Tuning a minibinder against ribosome-recycling factor

The target is bacterial ribosome-recycling factor, which helps take ribosomes apart after translation.

Target sequence: MLDEVFEELKANFDSTLKAYRQTLAKVRTGRANLSMLDGLKVEYYGTPTPLNQVGTCKVADARLITIQPWEKSMLGPIEKAIHMSDLGLNPSNDGTIIRLPVPELTGERRQDLVKQVRRAAEDHKIIIRNHRRDANDMIKELEKDSEISEDEMHRALKSVQESTDQTIARVETFTEEKEKEILEI

The site is mostly helical and rich in acids, including E8, D123, D134, D137 and E141, with nonpolar patches at M1/M138/L142 and I126/I127.

The binder has 65 residues and two helices, and starts as: GISAAERRSLFRRLYYLIFQLRRVVIRFIRYRRDGSGSEIVEKYDRAQIRRLARKIIRLIEELAA

A model of the two together, with the target as the first chain:
């Protein structure tokens, strides 16, 4: 039974961290990255083709993506695919490459996003602490029922606390990294 | 067919699943009544209630087989 308590705790912590990382991934930062173009298809001689199979994409600047088509005839189709997408971006075409500016976030918007991130962090820490409480209550019930000794209970409670502290530290690390990304520091 | 020892083990496991579910349910109700829980925290508790309920049902079916 004690092994099952720690298996459950680990699974709950991992699930909470995964959900937090998914929440952070949805928070837009205003920085250029190639993942913004994931799933974009371009008409290559009548066939929907992934963008990375018709040209070289790179992050030229914090707010600029460049797309170098392997064939110059693809400049138009690529530009059109980006316009028809819901990315909200305005590509420009100079006859050799496509430049895709990513608009900067205002300082006010960046602060709003940081507040949103911090609130999400606090909620996920509450969930982690609830997992700790549930595990602790189960361990105490096992000792009350004589399934484990008092010494086993105290060692288990200490292990739960250590695992909790490590998990909270990971939330804080993810939060700090995201805040730096939003604030561009 | 399961042995008497296996059956006792499954009933013990069932007892602790019900104990765990009760703890989550009480917390969910308290947060809802106090207005103190966030949407994210409530969503997580609701998901956990579902998961524990499924485990309990599966274990009851195993005991009844």
């Amino acid at each position: 039974m004690l092994d099952e308590v720690f298996e459950e705790l680990k699974a709950n912590f991992d699930s909470t961290l995964k959900a937090y990382r998914q929440t952070l991934a949805k928070v837009r930062t205003g920085r250029a990255n190639l993942s913004m173009l994931d799933g974009l298809k371009v008409e290559y001689y009548g066939t929907p083709t992934p963008l990375n199979q018709v040209g070289t994409c790179k992050v030229a600047d914090a707010r600029l993506i460049t797309i170098q088509p392997w064939e110059k005839s693809m400049l138009g189709p690529i530009e059109k695919a980006i316009h028809m997408s819901d990315l909200g971006l305005n590509p420009s075409n100079d006859g050799t490459i496509i430049r895709l500016p990513v608009p900067e976030l205002t300082g006010e918007r960046r602060q709003d996003l940081v507040k949103q991130v911090r609130r999400a962090a606090e909620d996920h820490k509450i969930i982690i602490r609830n997992h700790r409480r549930d595990a602790n209550d189960m361990i105490k019930e096992l000792e009350k029922d004589s399934e484990i000794s008092e010494d086993e209970m105290h060692r288990a409670l200490k292990s739960v606390q250590e695992s909790t502290d490590q998990t909270i530290a990971r939330v804080e690390t993810f939060t700090e990294e995201k805040e730096k990304e939003i604030l561009e520091i | 067919g399961i042995s008497a020892a296996e059956r006792r083990s499954l009933f013990r496991r069932l007892y602790y699943l019900i104990f765990q579910l009760r703890r989550v349910v009480i917390r969910f109700i308290r947060y809802r009544r106090d207005g103190s829980g966030s949407e994210i925290v409530e969503k997580y508790d609701r998901a956990q209630i579902r998961r524990l309920a499924r485990k309990i049902i599966r274990l009851i079916e195993e005991l009844a087989a």

Each mutant is made from the template, the best design so far, and mutations always name binder residues. All structures and effects on binding are computed predictions rather than measurements.

Problem: Would Q20->K likely compromise the binder's hold on the target?

Solution: Unlikely; the predicted hold stays about the same. On the first helix, glutamine only grazes target E8 and M138, whereas lysine pairs with E8 and rests against M138. Binder R51 and K55 lose their own salt bridges to E8, which may cancel the gain. The template stays.

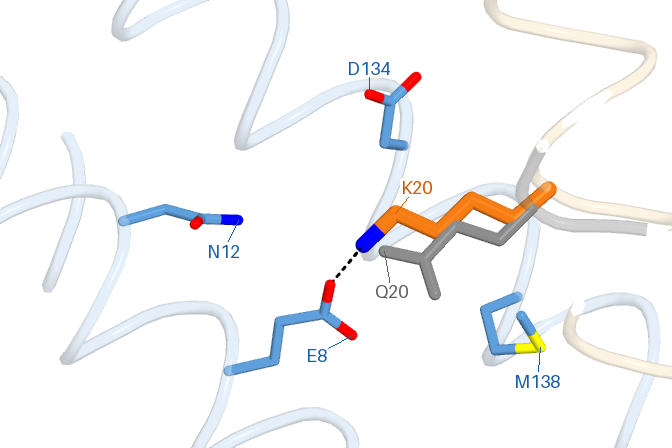
Q20->K beside target E8, N12, D134 and M138, with the old side chain gray, the new one orange and target residues blue. The close-ups each come from a single predicted structure, whose polar contacts are dashed; a bond that most other predictions lack is treated as absent in the text.

Problem: Would R12->K/I40->V make the binder better?

Solution: Probably, yes; predicted binding improves. Lysine keeps the salt bridge to target E147 and lies against that residue instead of M1. On the second helix, the smaller valine retains target D123 but leaves H124. These contacts do not clearly explain the gain. Both mutations enter the template.

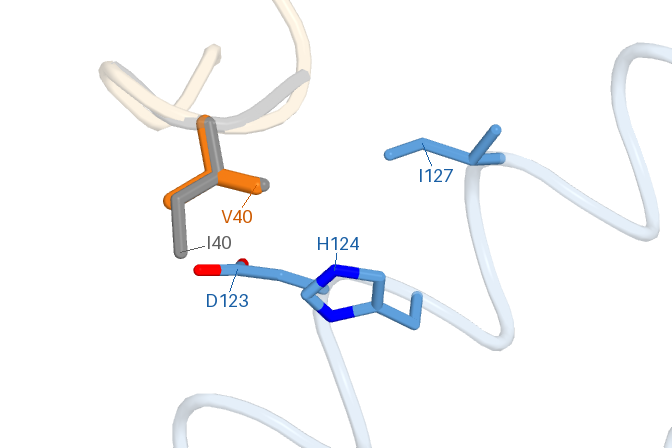
I40->V beside target D123, H124 and I127.

Problem: Judge the R27->E/Y31->T/V41->I/R51->K mutant: does binding drop?

Solution: Yes, predicted binding drops sharply, and the template stays. Position 27 trades its salt bridge with target D134 for one with R133, and binder R23 now sits near that same positive residue. Threonine loses tyrosine's faint contact with target I126 and N130, while positions 41 and 51 keep their partners. Reversing a charge over an acidic surface is a plausible cause, though it is not tested alone.

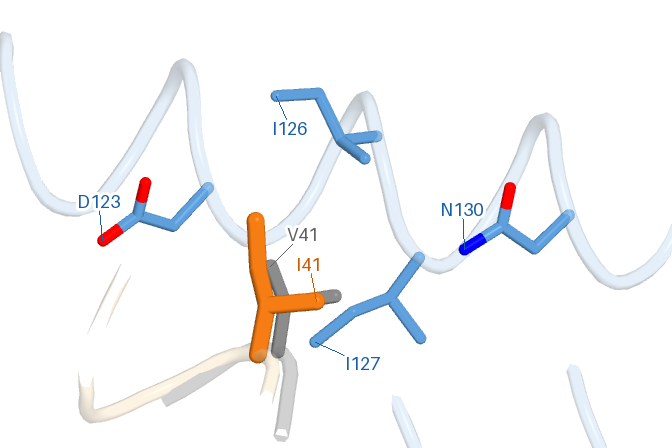
V41->I beside target D123, I126, I127 and N130.

Problem: Which better describes R27->Y/V41->L: a stronger binder than the template, or a weaker one?

Solution: A weaker one, by prediction, so it is set aside. Tyrosine still lies against target N130 but cannot replace arginine's salt bridge to D134. Leucine meets the same residues as valine. Farther away, binder Y16 loses target E141, L142 and D145. Either loss could matter, despite new contacts elsewhere.

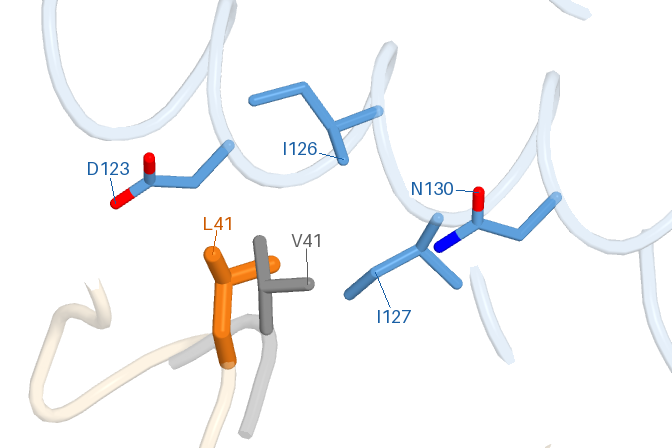
V41->L beside target D123, I126, I127 and N130.

Problem: What does Y44->S do to the binder's affinity?

Solution: It raises the computed affinity. On the second helix, tyrosine leans on target A19 and I127, while serine touches only I127. Less contact does not itself explain a gain; perhaps the smaller side chain lets the helix settle more comfortably. S44 joins the template.

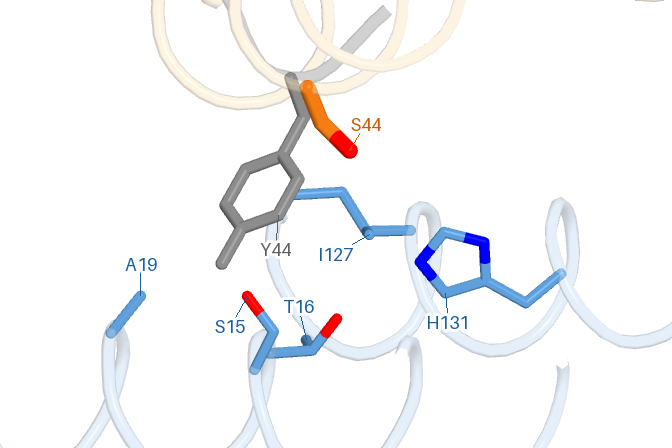
Y44->S beside target S15, T16, A19, I127 and H131.

Problem: Could F19->I/R23->P/S38->E/Q48->H boost binding?

Solution: No, predicted binding falls steeply, and the mutant is dropped. In the template, F19 covers target D137, M138 and E141, R23 pairs with D137, and S38 and Q48 hydrogen-bond to target D123 and D134, respectively. The mutant cannot be placed reliably, so its contacts are unknown. Proline may disrupt the first helix, and glutamate may repel D123.

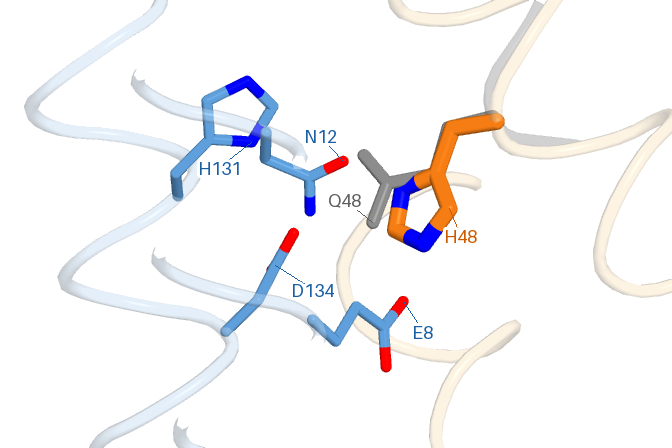
Q48->H, with the mutant laid onto the template's pose, beside target E8, N12, H131 and D134.

Problem: Would V24->Y likely compromise the binder's hold?

Solution: Yes, the modelled hold weakens greatly, so valine stays. Valine on the first helix only brushes target D134. Tyrosine presses against it and forms a hydrogen bond, and binder Q48 gains a bond to target N12. The added contacts do not explain the loss, although a bulky ring might crowd this spot.

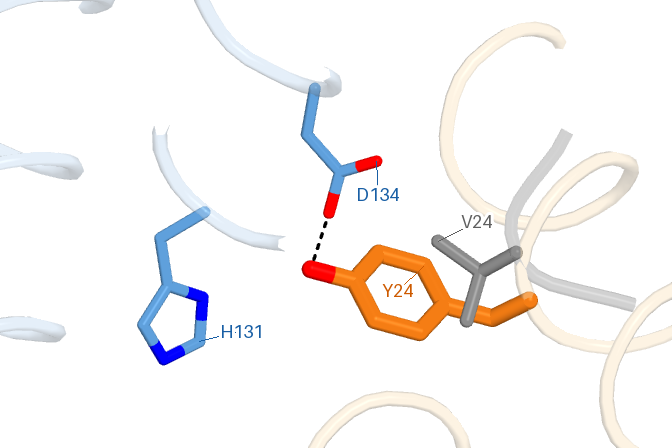
V24->Y beside target H131 and D134.

Problem: Would R51->K make the binder better?

Solution: Probably not; predicted binding looks unchanged. In the current template, this second-helix arginine just reaches target N12. Lysine hydrogen-bonds to N12 and forms a salt bridge with target E8, but such polar pairs may barely repay the cost of displacing water. The template keeps arginine.

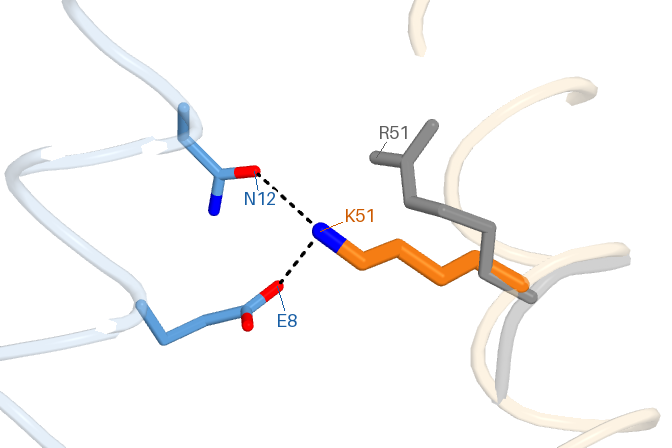
R51->K beside target E8 and N12.

Problem: Judge the I2->L/Q20->W/Q48->M/R51->K mutant: does binding drop?

Solution: No, predicted binding climbs, and all four mutations enter the template. Q20 hydrogen-bonds to target E8 and touches M138; tryptophan spreads across E8, D134 and M138 and hydrogen-bonds to D134. Methionine at 48 gives up glutamine's bond to D134, K51 again engages target E8 and N12, and position 2 has no lasting contact. Tryptophan's broad ring is a likely contributor, especially as R51->K alone is neutral, but no mutant isolates it.

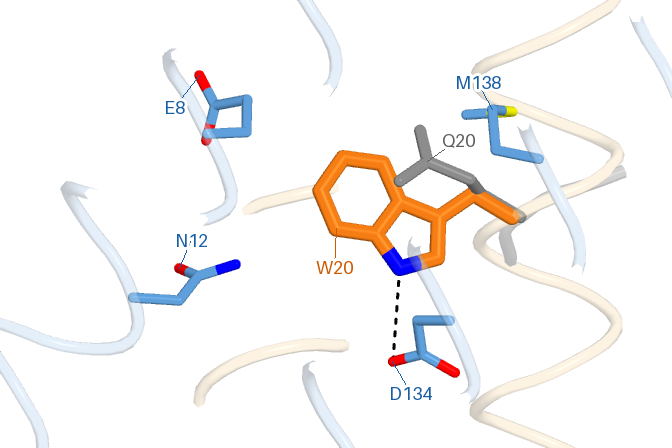
Q20->W beside target E8, N12, D134 and M138.

Problem: Is A5->E a stronger binder than the template, or a weaker one?

Solution: Neither; it is expected to bind equivalently. This position, early in the first helix, makes no stable contact with either side chain, which probably explains why the added charge matters little. Alanine stays.

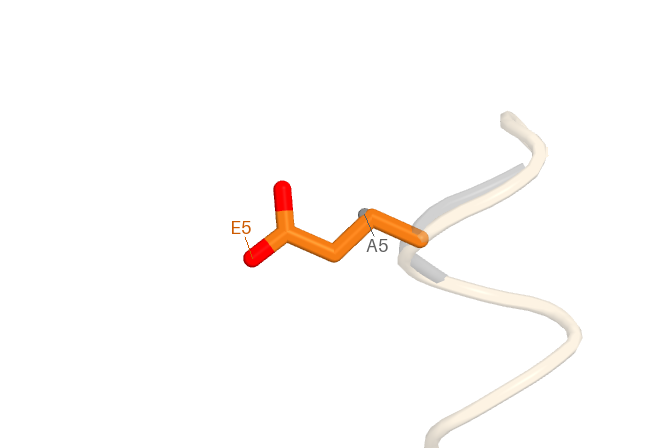
A5->E, with no target residue close enough to be drawn.

Problem: What does K12->H/Y16->R/V24->K/S38->Y do to affinity?

Solution: It lowers predicted affinity greatly, and the template stays. The binder shifts on the target. Histidine loses the salt bridge to target E147, which R16 takes over while giving up tyrosine's contacts with target E141, L142 and D145. K24 bonds to target N12 and D134, and Y38 exchanges serine's bond to target D123 for contact with I126. Losing the Y16 ring may unseat the helix, but any of these mutations could contribute.

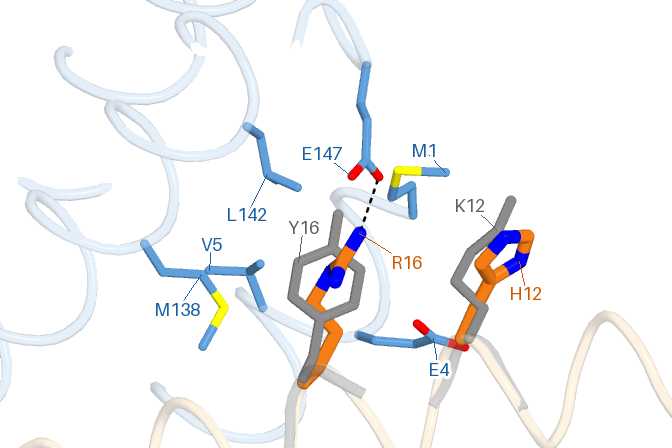
Y16->R and K12->H, with the old binder laid onto the new pose, beside target M1, E4, V5, M138, L142 and E147.

Problem: Could F19->L/V24->N boost binding?

Solution: No, it is predicted to reduce binding and is not kept. Leucine retains target M138 and E141 but no longer reaches D137. Asparagine hydrogen-bonds to target D134, while binder W20 loses its bond there and binder Y15 loses its bond to E141. Competition for D134 is one possible explanation.

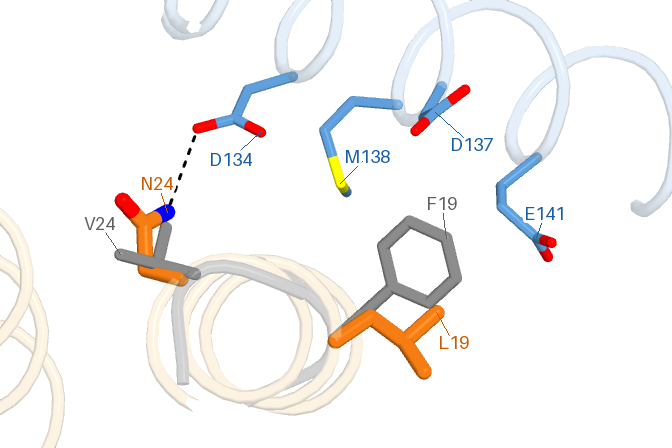
F19->L and V24->N beside target D134, D137, M138 and E141.

Problem: Would F19->L/D45->V likely compromise the binder's hold?

Solution: Unlikely; the computed hold is about the same, so the template stays. Leucine now touches only target E141, which gains a salt bridge from binder R23 and loses its bond to binder Y15. Position 45 skims target N130 either way. Tolerance of leucine here points toward V24->N as the previous mutant's problem, unless V45 is compensating.

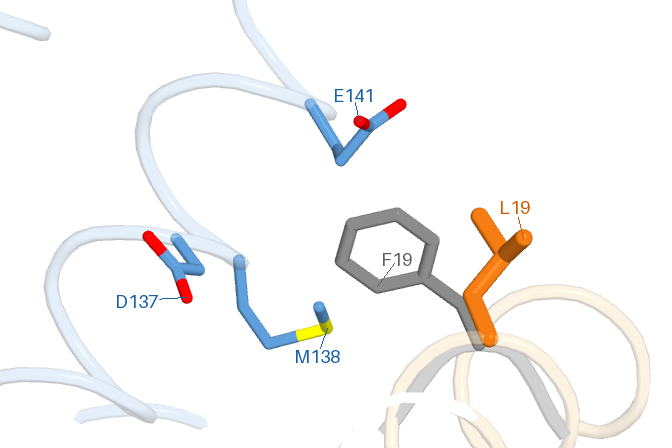
F19->L beside target D137, M138 and E141.

Problem: Would R13->E make the binder better?

Solution: Probably not; modelled binding looks unchanged. Glutamate loses arginine's salt bridge to target E4 and most of its contact with M1, while binder Y31 gains a hydrogen bond to target N130. The E4 pairing therefore seems dispensable. The template keeps arginine.

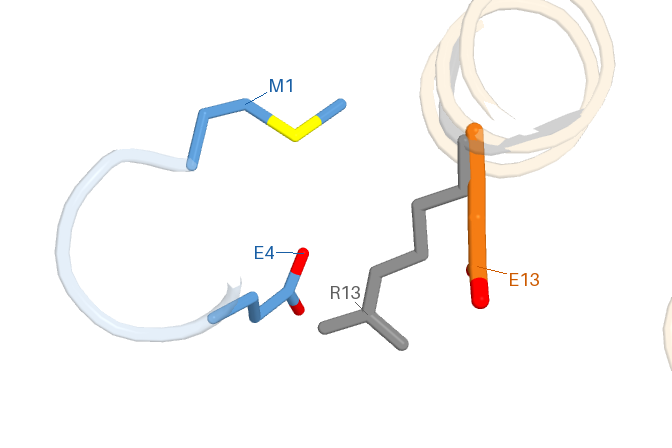
R13->E beside target M1 and E4.

Problem: Judge the Y15->W/R27->N mutant: does binding drop?

Solution: Yes, predicted binding drops, and neither mutation is kept. Tryptophan loses tyrosine's hydrogen bond to target E141 and only grazes D145. Asparagine rests against target R133, giving up N130 and the D134 salt bridge, and binder W20 also loses its bond to D134. This fits the other replacements of R27, though Y15->W may share the blame.

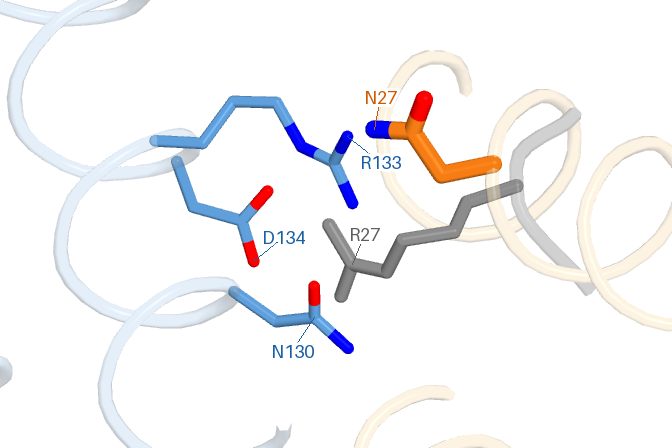
R27->N beside target N130, R133 and D134.

The best design carries I2->L/R12->K/Q20->W/I40->V/Y44->S/Q48->M/R51->K and is predicted to bind far better than the start.

Final sequence: GLSAAERRSLFKRLYYLIFWLRRVVIRFIRYRRDGSGSEVVEKSDRAMIRKLARKIIRLIEELAA

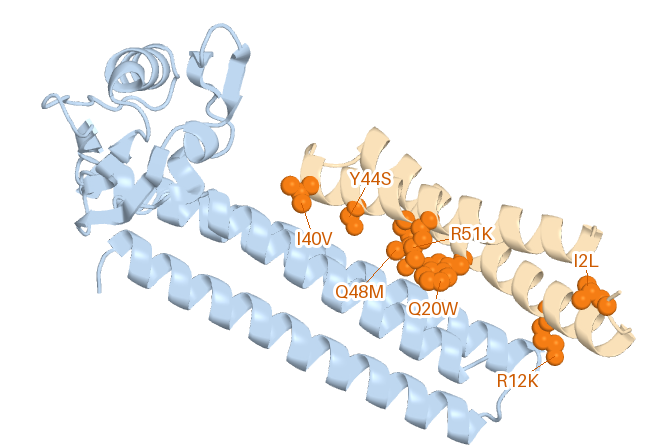
The final complex, with the target pale blue, the binder pale orange and side chains that differ from the start as orange spheres.

The predictions favor a first helix that lays large side chains around target M138: Y16, W20 and F19, where leucine can be tolerated. Around them, binder K12, R23 and R27 pair with target E147, D137 and D134, respectively, and binder Y15 hydrogen-bonds to target E141. Further along the binder, they favor compact S38, V40, V41 and S44 against the target's D123 to I127 stretch, with binder K51 and K55 reaching target E8.

They disfavor tyrosine at binder position 24, where small, nonpolar valine fares best. On evidence from combined mutations only, they also disfavor replacing R27 or Y16 and putting proline in the first helix. An extra hydrogen bond or salt bridge does not by itself promise better predicted binding, especially when it displaces an existing one.